# Substitutions in a minibinder against a Pseudomonas 2OG-Fe(II) oxygenase

The target is a 2OG-Fe(II) oxygenase from Pseudomonas.

Target sequence: MRVKAIHMPQATLLGVYANGQTFGQDSPIHRDNRPSETGKTAVLFCNEHWATCWGGELVFYDHQKQHIIKSILPKPGRAVIFNGHIPHSARSPAVNCDELRVTIAFKTVL

Starting binder sequence: MSAEKVKLILKLVEAILEEEIPFSKNKNIVEIHISGASEFREELIELIEKKKEKDKSEEKLNLPIYEVDLKTEIKKLN

Co-folded model of the target and the binder:
């Protein structure tokens, strides 16, 4: 059941996705919302175990996409909530990672 | 089944997003912990593997990431 009522329409759900990545499957640097839009994205890490040496970071960039401003490793149960106009990329896990990097992404707009 | 658990997580995260989790000034990225997220791992992998096999049989190029629309999948299960 979705939590969206006509009399309280604070955000519109754009989509809900499961994403899988192995070595070499990087996402491009992108925004989920236009720079002028307001909305939040949540990414939920669903792996049961994750070694730091496996990489697979969720990486955030400045508006010019030239500098990393934050990098967050997967961790069981970790959810990262961020303004959707922030450029970001899900980096692939390292070659020594034998796990599929699995996330659920929730994307919204106000 | 697994679709019902995914629906519950979707509802919980949506509610968190609607409550405007407090951000400090100059912070637009927040981390929280959601117990039980890994309980859906195998069902999500199954969905992703089905998409990989479908893409392969249709001779599609390898995608940067494999993405499955959970809203559509949840509707199919209900």
């Amino acid at each position: 059941m979705r939590v969206k009522a006509i009399h309280m329409p604070q955000a519109t759900l754009l989509g809900v996705y499961a994403n899988g990545q192995t070595f070499g499957q990087d996402s491009p640097i992108h925004r989920d919302n236009r720079p002028s839009e307001t909305g939040k994205t949540a990414v939920l890490f669903c792996n049961e175990h994750w070694a730091t040496c496996w990489g697979g970071e969720l990486v955030f960039y400045d508006h010019q996409k030239q500098h990393i401003i934050k990098s967050i490793l997967p961790k069981p149960g970790r959810a990262v909530i961020f303004n959707g106009h922030i450029p970001h990329s899900a980096r692939s896990p390292a070659v020594n990672c034998d796990e599929l990097r699995v996330t659920i992404a929730f994307k919204t707009v106000l | 089944m697994s679709a019902e658990k995914v629906k519950l997580i979707l509802k919980l995260v949506e509610a968190i997003l609607e409550e405007e989790i407090p951000f400090s000034k100059n912070k637009n990225i927040v981390e929280i912990h959601i117990s039980g997220a890994s309980e859906f791992r195998e069902e999500l992998i199954e969905l992703i593997e089905k998409k990989k096999e479908k893409d392969k049989s249709e001779e599609k190029l390898n995608l940067p990431i494999y993405e499955v629309d959970l809203k559509t999948e949840i509707k199919k299960l209900n």

All structures and effects on binding described here are computed predictions, not laboratory measurements.

## 1. Val30→Arg, Leu44→Trp and Glu67→Ser

Together, these binder substitutions give a predicted loss against the starting design, which remains the template. Arg30 keeps the backbone hydrogen bond to target Ile81, and Trp44, in the second helix, meets target Cys46, Val102 and Ile104 as leucine does. Ser67, in the second strand, trades packing against target Tyr17 and Asn19 for a hydrogen bond to Asn19. Either that lost packing or the bulk of tryptophan could be responsible.

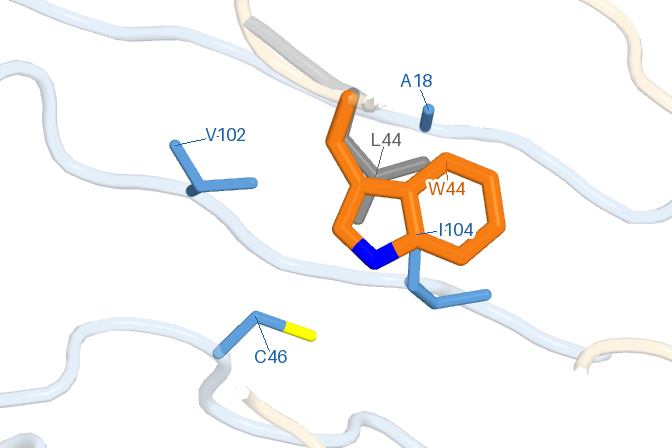
Leu44→Trp beside target Cys46, Val102 and Ile104, with the old side chain gray, the new one orange and target residues blue. Throughout, dashed lines are the polar contacts of just the one model drawn; the discussion ignores those that don't recur across predictions.

## 2. Glu18→Thr, Ala37→Phe and Tyr66→Leu

This mutant is strongly disfavored by the calculation. Binder position 18 is peripheral, and Phe37 rests on target Leu44 as alanine does. In the second strand, Leu66 preserves the backbone bond to target Gly20 but lacks the tyrosine's contact with Gln25. The missing aromatic ring is a plausible cause, although the effects cannot be separated.

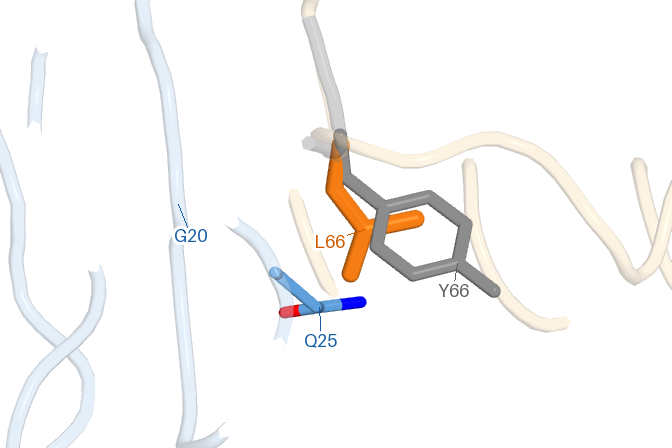
Tyr66→Leu with target Gly20 and Gln25.

## 3. Ile65→Ser

Ile65→Ser is predicted to be beneficial, and the mutant becomes the template. In the loop before the second strand, isoleucine lies against two polar target residues, Asn19 and Gln21. Serine still touches Gln21 and forms a hydrogen bond to Asn19, while binder Leu63 gains a backbone hydrogen bond to target Gln25 and binder Pro64 meets target Ser27. A small polar side chain appears to let the loop settle onto this surface.

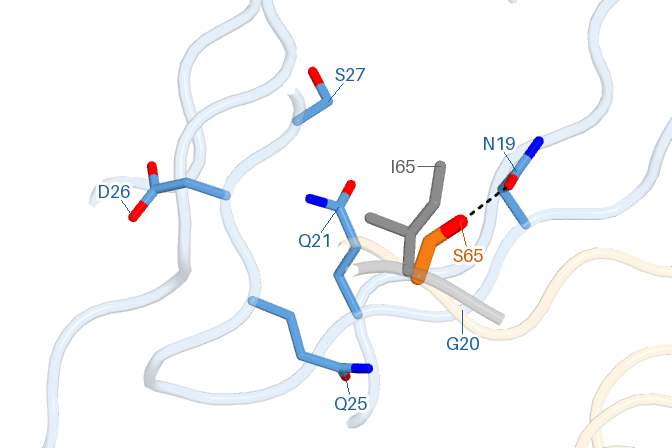
Ile65→Ser among target Asn19, Gln21, Gln25 and Ser27.

## 4. Ile32→Val, His33→Asn and Glu67→Asp

The combination is predicted to be deleterious. In the binder's first strand, Val32 retains the contacts with target Ala79 and Ile81, but Asn33 only grazes target Gly77, on which histidine rests. Asp67 keeps the hydrogen bond to target Asn19 while losing the packing against Tyr17 and Asn19. Each new side chain is smaller, so reduced surface coverage may explain the result.

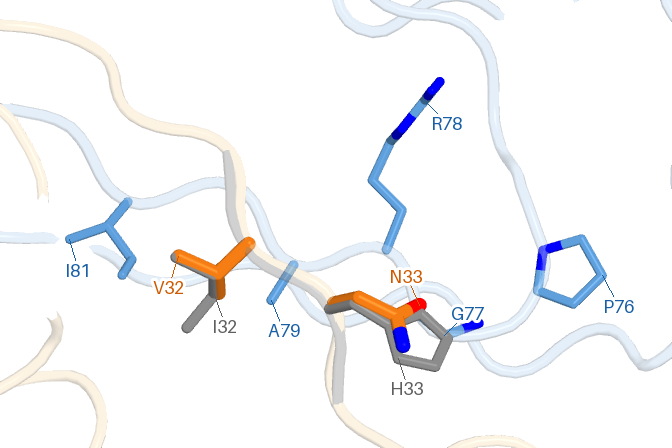
Ile32→Val and His33→Asn alongside target Gly77, Ala79 and Ile81.

## 5. Asn28→Glu

Asn28→Glu is predicted to be neutral and is not adopted. This binder loop residue keeps its backbone pairing with target Asn83, exchanging a further hydrogen bond to that residue for contact with target Ile86. The changes may roughly cancel.

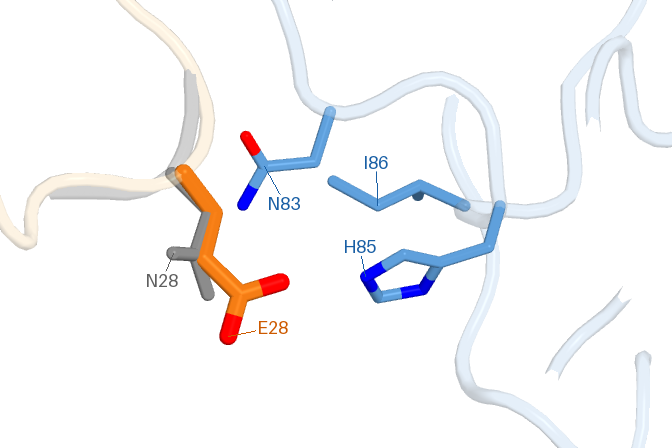
Asn28→Glu near target Asn83, His85 and Ile86.

## 6. Asn28→Glu and Ser38→Ile

The pair yields a predicted gain, and both substitutions enter the template. Glu28 again pairs with the backbone of target Asn83. In the second helix, Ser38 lies against target Glu48, whereas isoleucine reaches Cys46 and Pro76, largely nonpolar partners suited to a hydrocarbon side chain. Because Asn28→Glu alone makes little difference, the gain probably comes from Ile38, although it is not tested without Glu28.

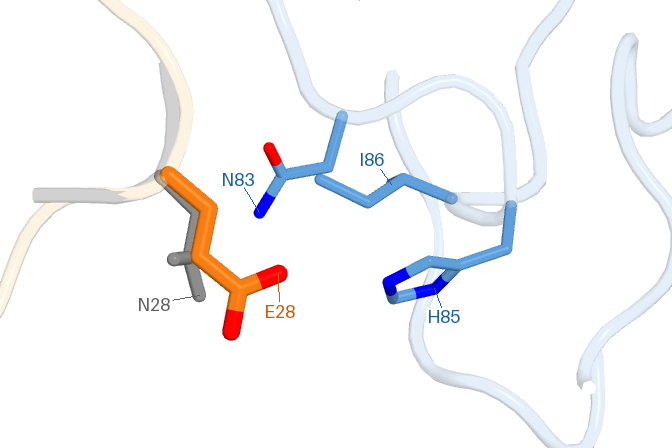
The Asn28→Glu site of the double mutant, with target Asn83, His85 and Ile86.

## 7. Glu67→Asp

On its own, Glu67→Asp is predicted to be harmful. Aspartate preserves the charge and the hydrogen bond to target Asn19, but no longer lies against Tyr17 and Asn19. Some contacts of the binder's first helix also disappear. Glutamate's extra methylene group thus seems to supply useful reach, and its removal may account for part of the loss in mutant 4.

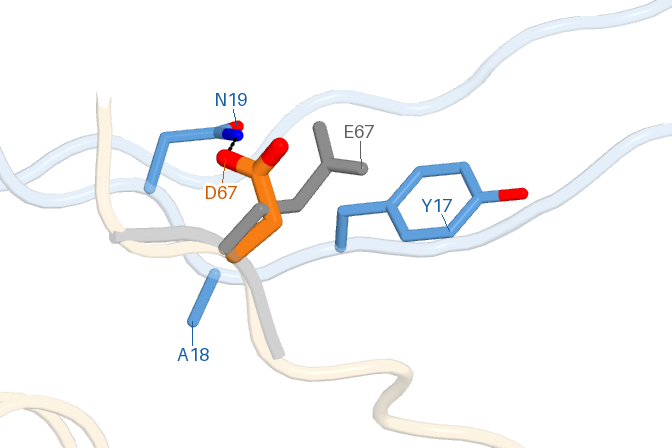
Glu67→Asp opposite target Tyr17, Ala18 and Asn19.

## 8. Leu17→Tyr, Ile29→His and Ile48→Asn

A large predicted loss follows these substitutions. The binder cannot be placed reliably, so only the old contacts are informative. In the template, Leu17 touches target Met8 and Phe106; Ile29 sits among target Phe60, Lys70, Phe82 and Ile86; and Ile48 covers target Asn19, Gly20, Leu100 and Val102. Adding polar groups at all these sites probably disrupts hydrophobic packing, but no single substitution can be blamed.

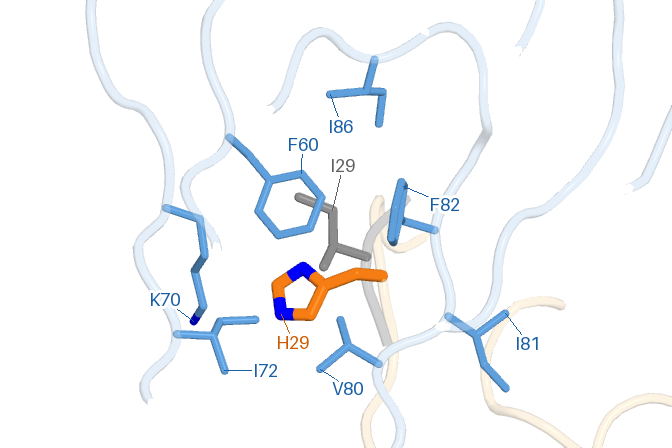
Ile29→His with target Phe60, Lys70, Phe82 and Ile86.

## 9. Glu20→Ala, Glu42→Asp and Tyr66→Trp

This mutant is favored by the calculation, and all three substitutions are carried forward. Trp66 maintains the backbone bond to target Gly20 and the contact with Gln25, and its larger ring also reaches Leu100. Ala20 gives up contacts with target Ile6 and His7, while Val13, Leu17 and Ser24 in the same binder helix find new partners. Position 42 has no persistent target contact in either form. Both the larger ring and the altered helix packing could contribute.

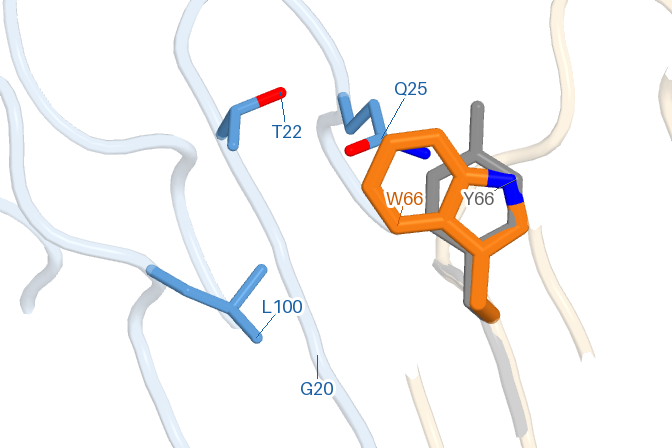
Tyr66→Trp beside target Gly20, Gln25 and Leu100.

## 10. Ile38→Phe

Ile38→Phe is predicted to be harmless but no better, so the template keeps isoleucine. The ring retains target Pro76 and exchanges Cys46 for Asn47 and Glu48. This site apparently accepts differently shaped hydrophobic side chains that reach the proline.

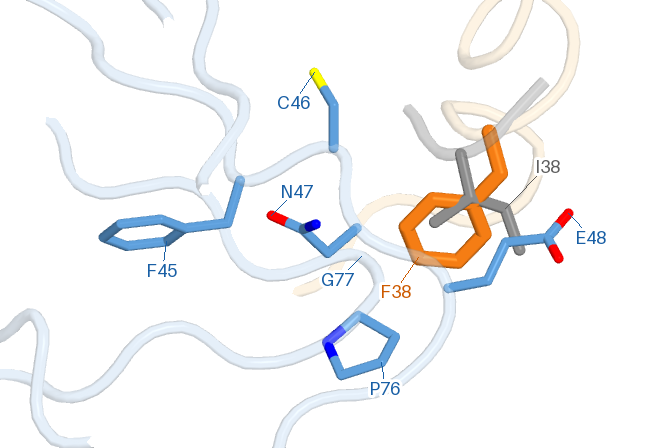
Ile38→Phe near target Cys46, Asn47, Glu48 and Pro76.

## 11. Glu31→Asp, Ile45→Lys and Asp69→Pro

The outcome here is a predicted loss. Binder Asp31 preserves the salt bridge to target Arg78 but loses contact with Ile72. Lys45 adds a salt bridge to target Glu99, which evidently does not rescue the mutant. Pro69 still touches target Tyr17, though proline may strain the end of the second strand. The contacts do not single out a cause.

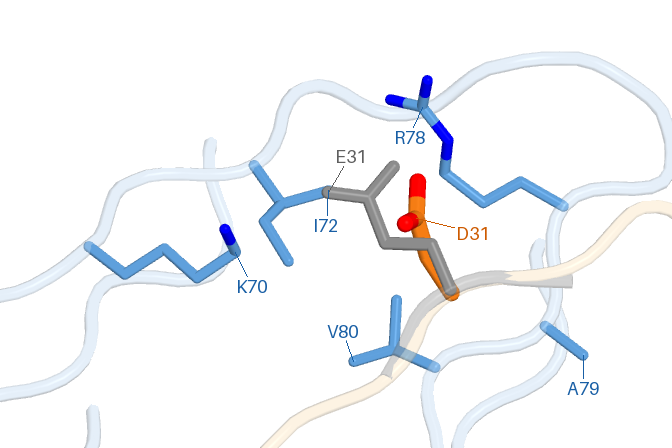
Glu31→Asp with target Lys70, Ile72 and Arg78.

## 12. Glu67→Gln

Glu67→Gln is predicted to be neutral, leaving the template unchanged. Glutamine reproduces both the packing against target Tyr17 and Asn19 and the hydrogen bond to Asn19. Set beside the shorter aspartate of mutant 7, it suggests that length matters more than charge here.

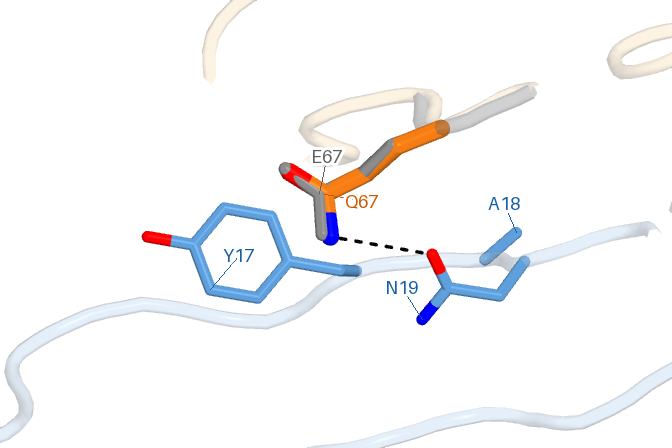
Glu67→Gln opposite target Tyr17, Ala18 and Asn19.

## 13. Ile34→Ala

This single substitution is predicted to be strongly deleterious. In the loop after the binder's first strand, alanine retains the backbone hydrogen bond to target Gly77 but no longer reaches Ala79. Binder Ile32 picks up contact with that residue without making good the loss. The branched hydrophobic side chain probably anchors the end of the strand in a way that backbone pairing alone cannot.

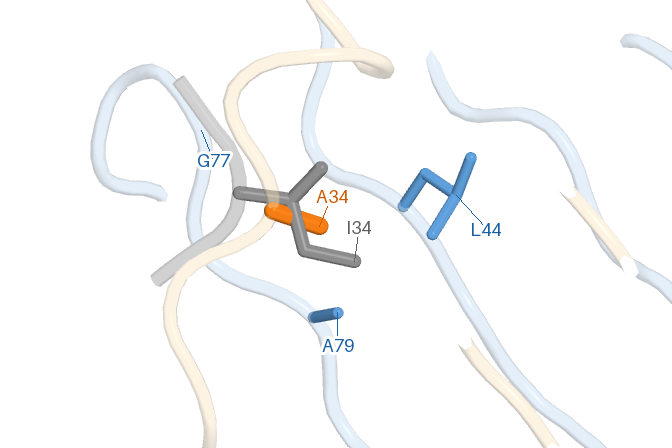
Ile34→Ala beside target Leu44, Gly77 and Ala79.

## 14. Val13→Ile, Leu63→Ile and Asp69→Ile

These substitutions produce a large predicted loss, and the binder shifts on the target. Ile13 meets target Phe106, whereas valine meets Ile104. Binder positions 63 and 69 both disengage, giving up the backbone hydrogen bond to target Gln25 and the packing against target Tyr17, respectively. With the whole pose altered, it is unclear which changes are causes and which are consequences.

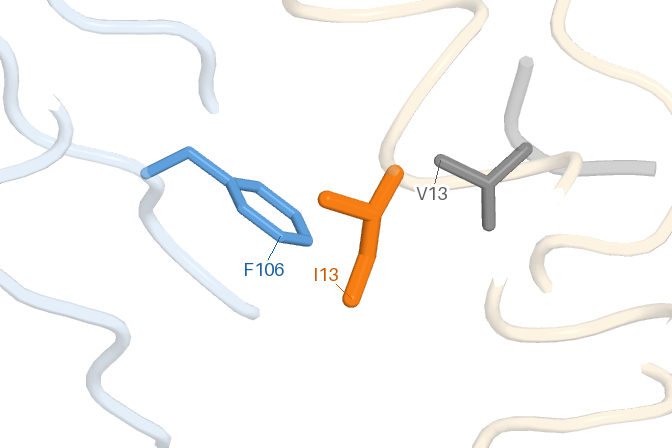
Val13→Ile near target Phe106, with the old binder superimposed on the new pose.

## 15. Ile21→Glu, Ser65→Ala and Trp66→Tyr

The calculation strongly disfavors this combination. Ile21, in the first helix, lies against target Met8, Lys40 and Phe106, whereas glutamate merely brushes His7, as might be expected of a charge beside a largely nonpolar patch. Ala65 lacks serine's hydrogen bond to target Asn19, and Tyr66 falls short of target Leu100. Each substitution removes an interaction, so the penalty may be cumulative.

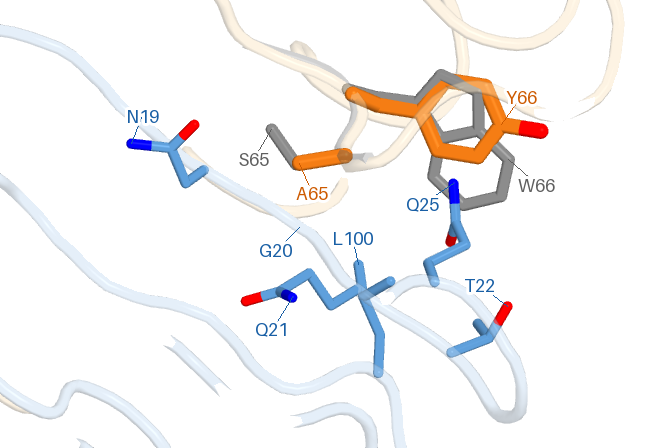
Trp66→Tyr and Ser65→Ala with target Asn19, Gln21, Gln25 and Leu100.

## 16. Leu17→Phe

Leu17→Phe is predicted to be harmful. From the first helix, leucine contacts target Ala42 and Phe106. Phenylalanine keeps Phe106 but leaves Ala42 and spreads over Val3, Met8, Lys40 and Thr108. Meanwhile, binder Lys27 and Pro64 lose backbone hydrogen bonds to target Lys40 and Gln21, respectively. The ring's wider local contact may come at the expense of the fit elsewhere.

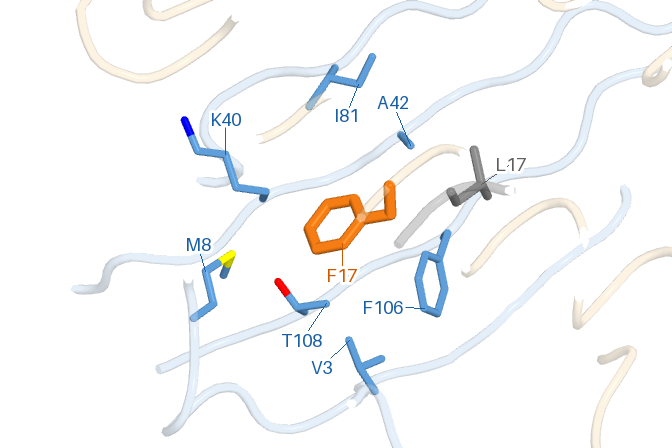
Leu17→Phe among target Met8, Lys40, Ala42 and Phe106.

## 17. Trp66→Leu

Trp66→Leu brings a large predicted loss. The backbone bond to target Gly20 survives, but packing against Gln25 and Leu100 does not, and binder Leu63 and Pro64 lose their hydrogen bonds to target Gln25 and Gln21. Consistent with mutant 2, an aromatic ring seems to be needed here, perhaps both to cover the target and to support the preceding loop.

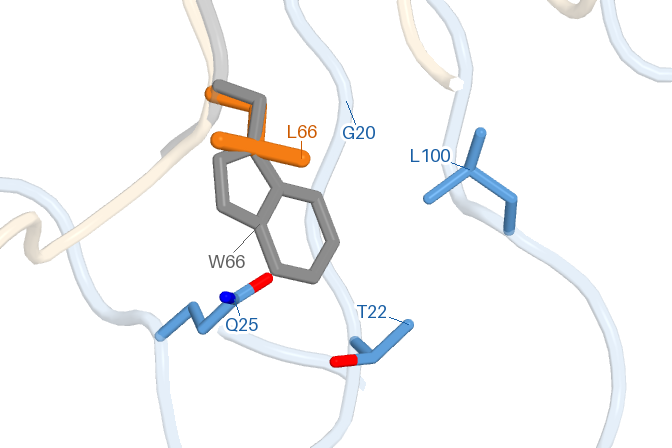
Trp66→Leu beside target Gly20, Gln25 and Leu100.

## 18. Ser24→Asn

Ser24→Asn is disfavored by the calculation. Near the end of the first helix, serine hydrogen-bonds to target Lys40 and rests against Ile81, whereas asparagine makes no lasting contact. Binder Lys27 also loses its bond to Lys40, and binder Val13 and Leu17 part from target Ile104 and Ala42. The amide is probably too large for a site that accommodates a hydroxyl.

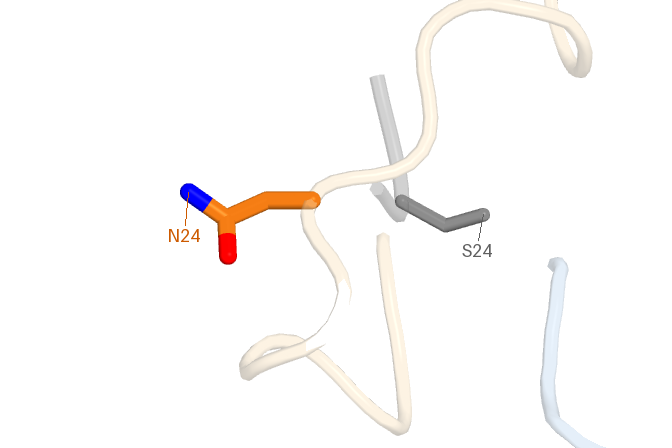
Ser24→Asn with the old binder superimposed on the new pose and no target residue near enough to be drawn.

## The final design

The best design is mutant 9, which carries Glu20→Ala, Asn28→Glu, Ser38→Ile, Glu42→Asp, Ile65→Ser and Tyr66→Trp. It represents a large predicted gain over the start, and its interface is modelled with confidence.

Final binder sequence: MSAEKVKLILKLVEAILEEAIPFSKNKEIVEIHISGAIEFRDELIELIEKKKEKDKSEEKLNLPSWEVDLKTEIKKLN

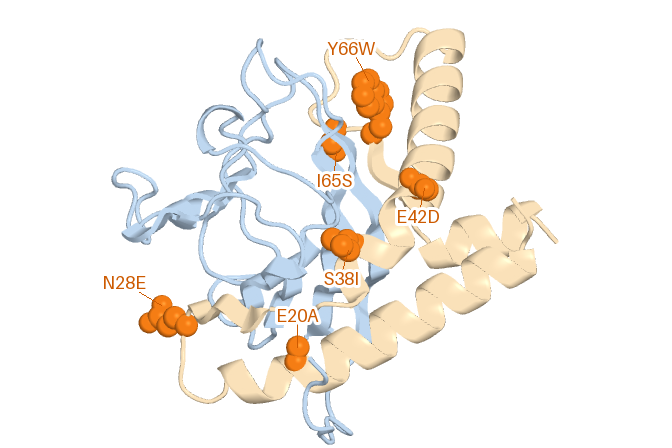
The final complex, with the target pale blue, the binder pale orange and side chains that differ from the start as orange spheres.

## What the predictions favor against this target

The predictions favor a binder that pairs its backbone with two stretches of the target, Gly77 to Asn83 and Val16 to Gly20, and reinforces both with well-fitted side chains. Around the first stretch, binder position 34 calls for hydrophobic bulk, as in isoleucine, and position 38 accepts isoleucine or phenylalanine against target Pro76. Along the second, the preferred binder residues are a small hydrogen-bonding serine at 65, an aromatic ring at 66 (tryptophan in the best design), and glutamate or glutamine at 67, long enough to reach target Tyr17.

In the binder's first helix, leucine is favored over phenylalanine at 17, and serine over asparagine at 24. Binder Ile21, Ile29 and Ile48 also appear to supply important nonpolar packing, although that evidence comes only from combined substitutions.

The calculations argue against trimming the side chains at 34, 66 and 67, enlarging those at 17 and 24, and, less certainly, placing polar groups on the hydrophobic patches. Neither an intact backbone hydrogen bond nor a broader local contact is enough to preserve predicted binding when the side chain fits poorly.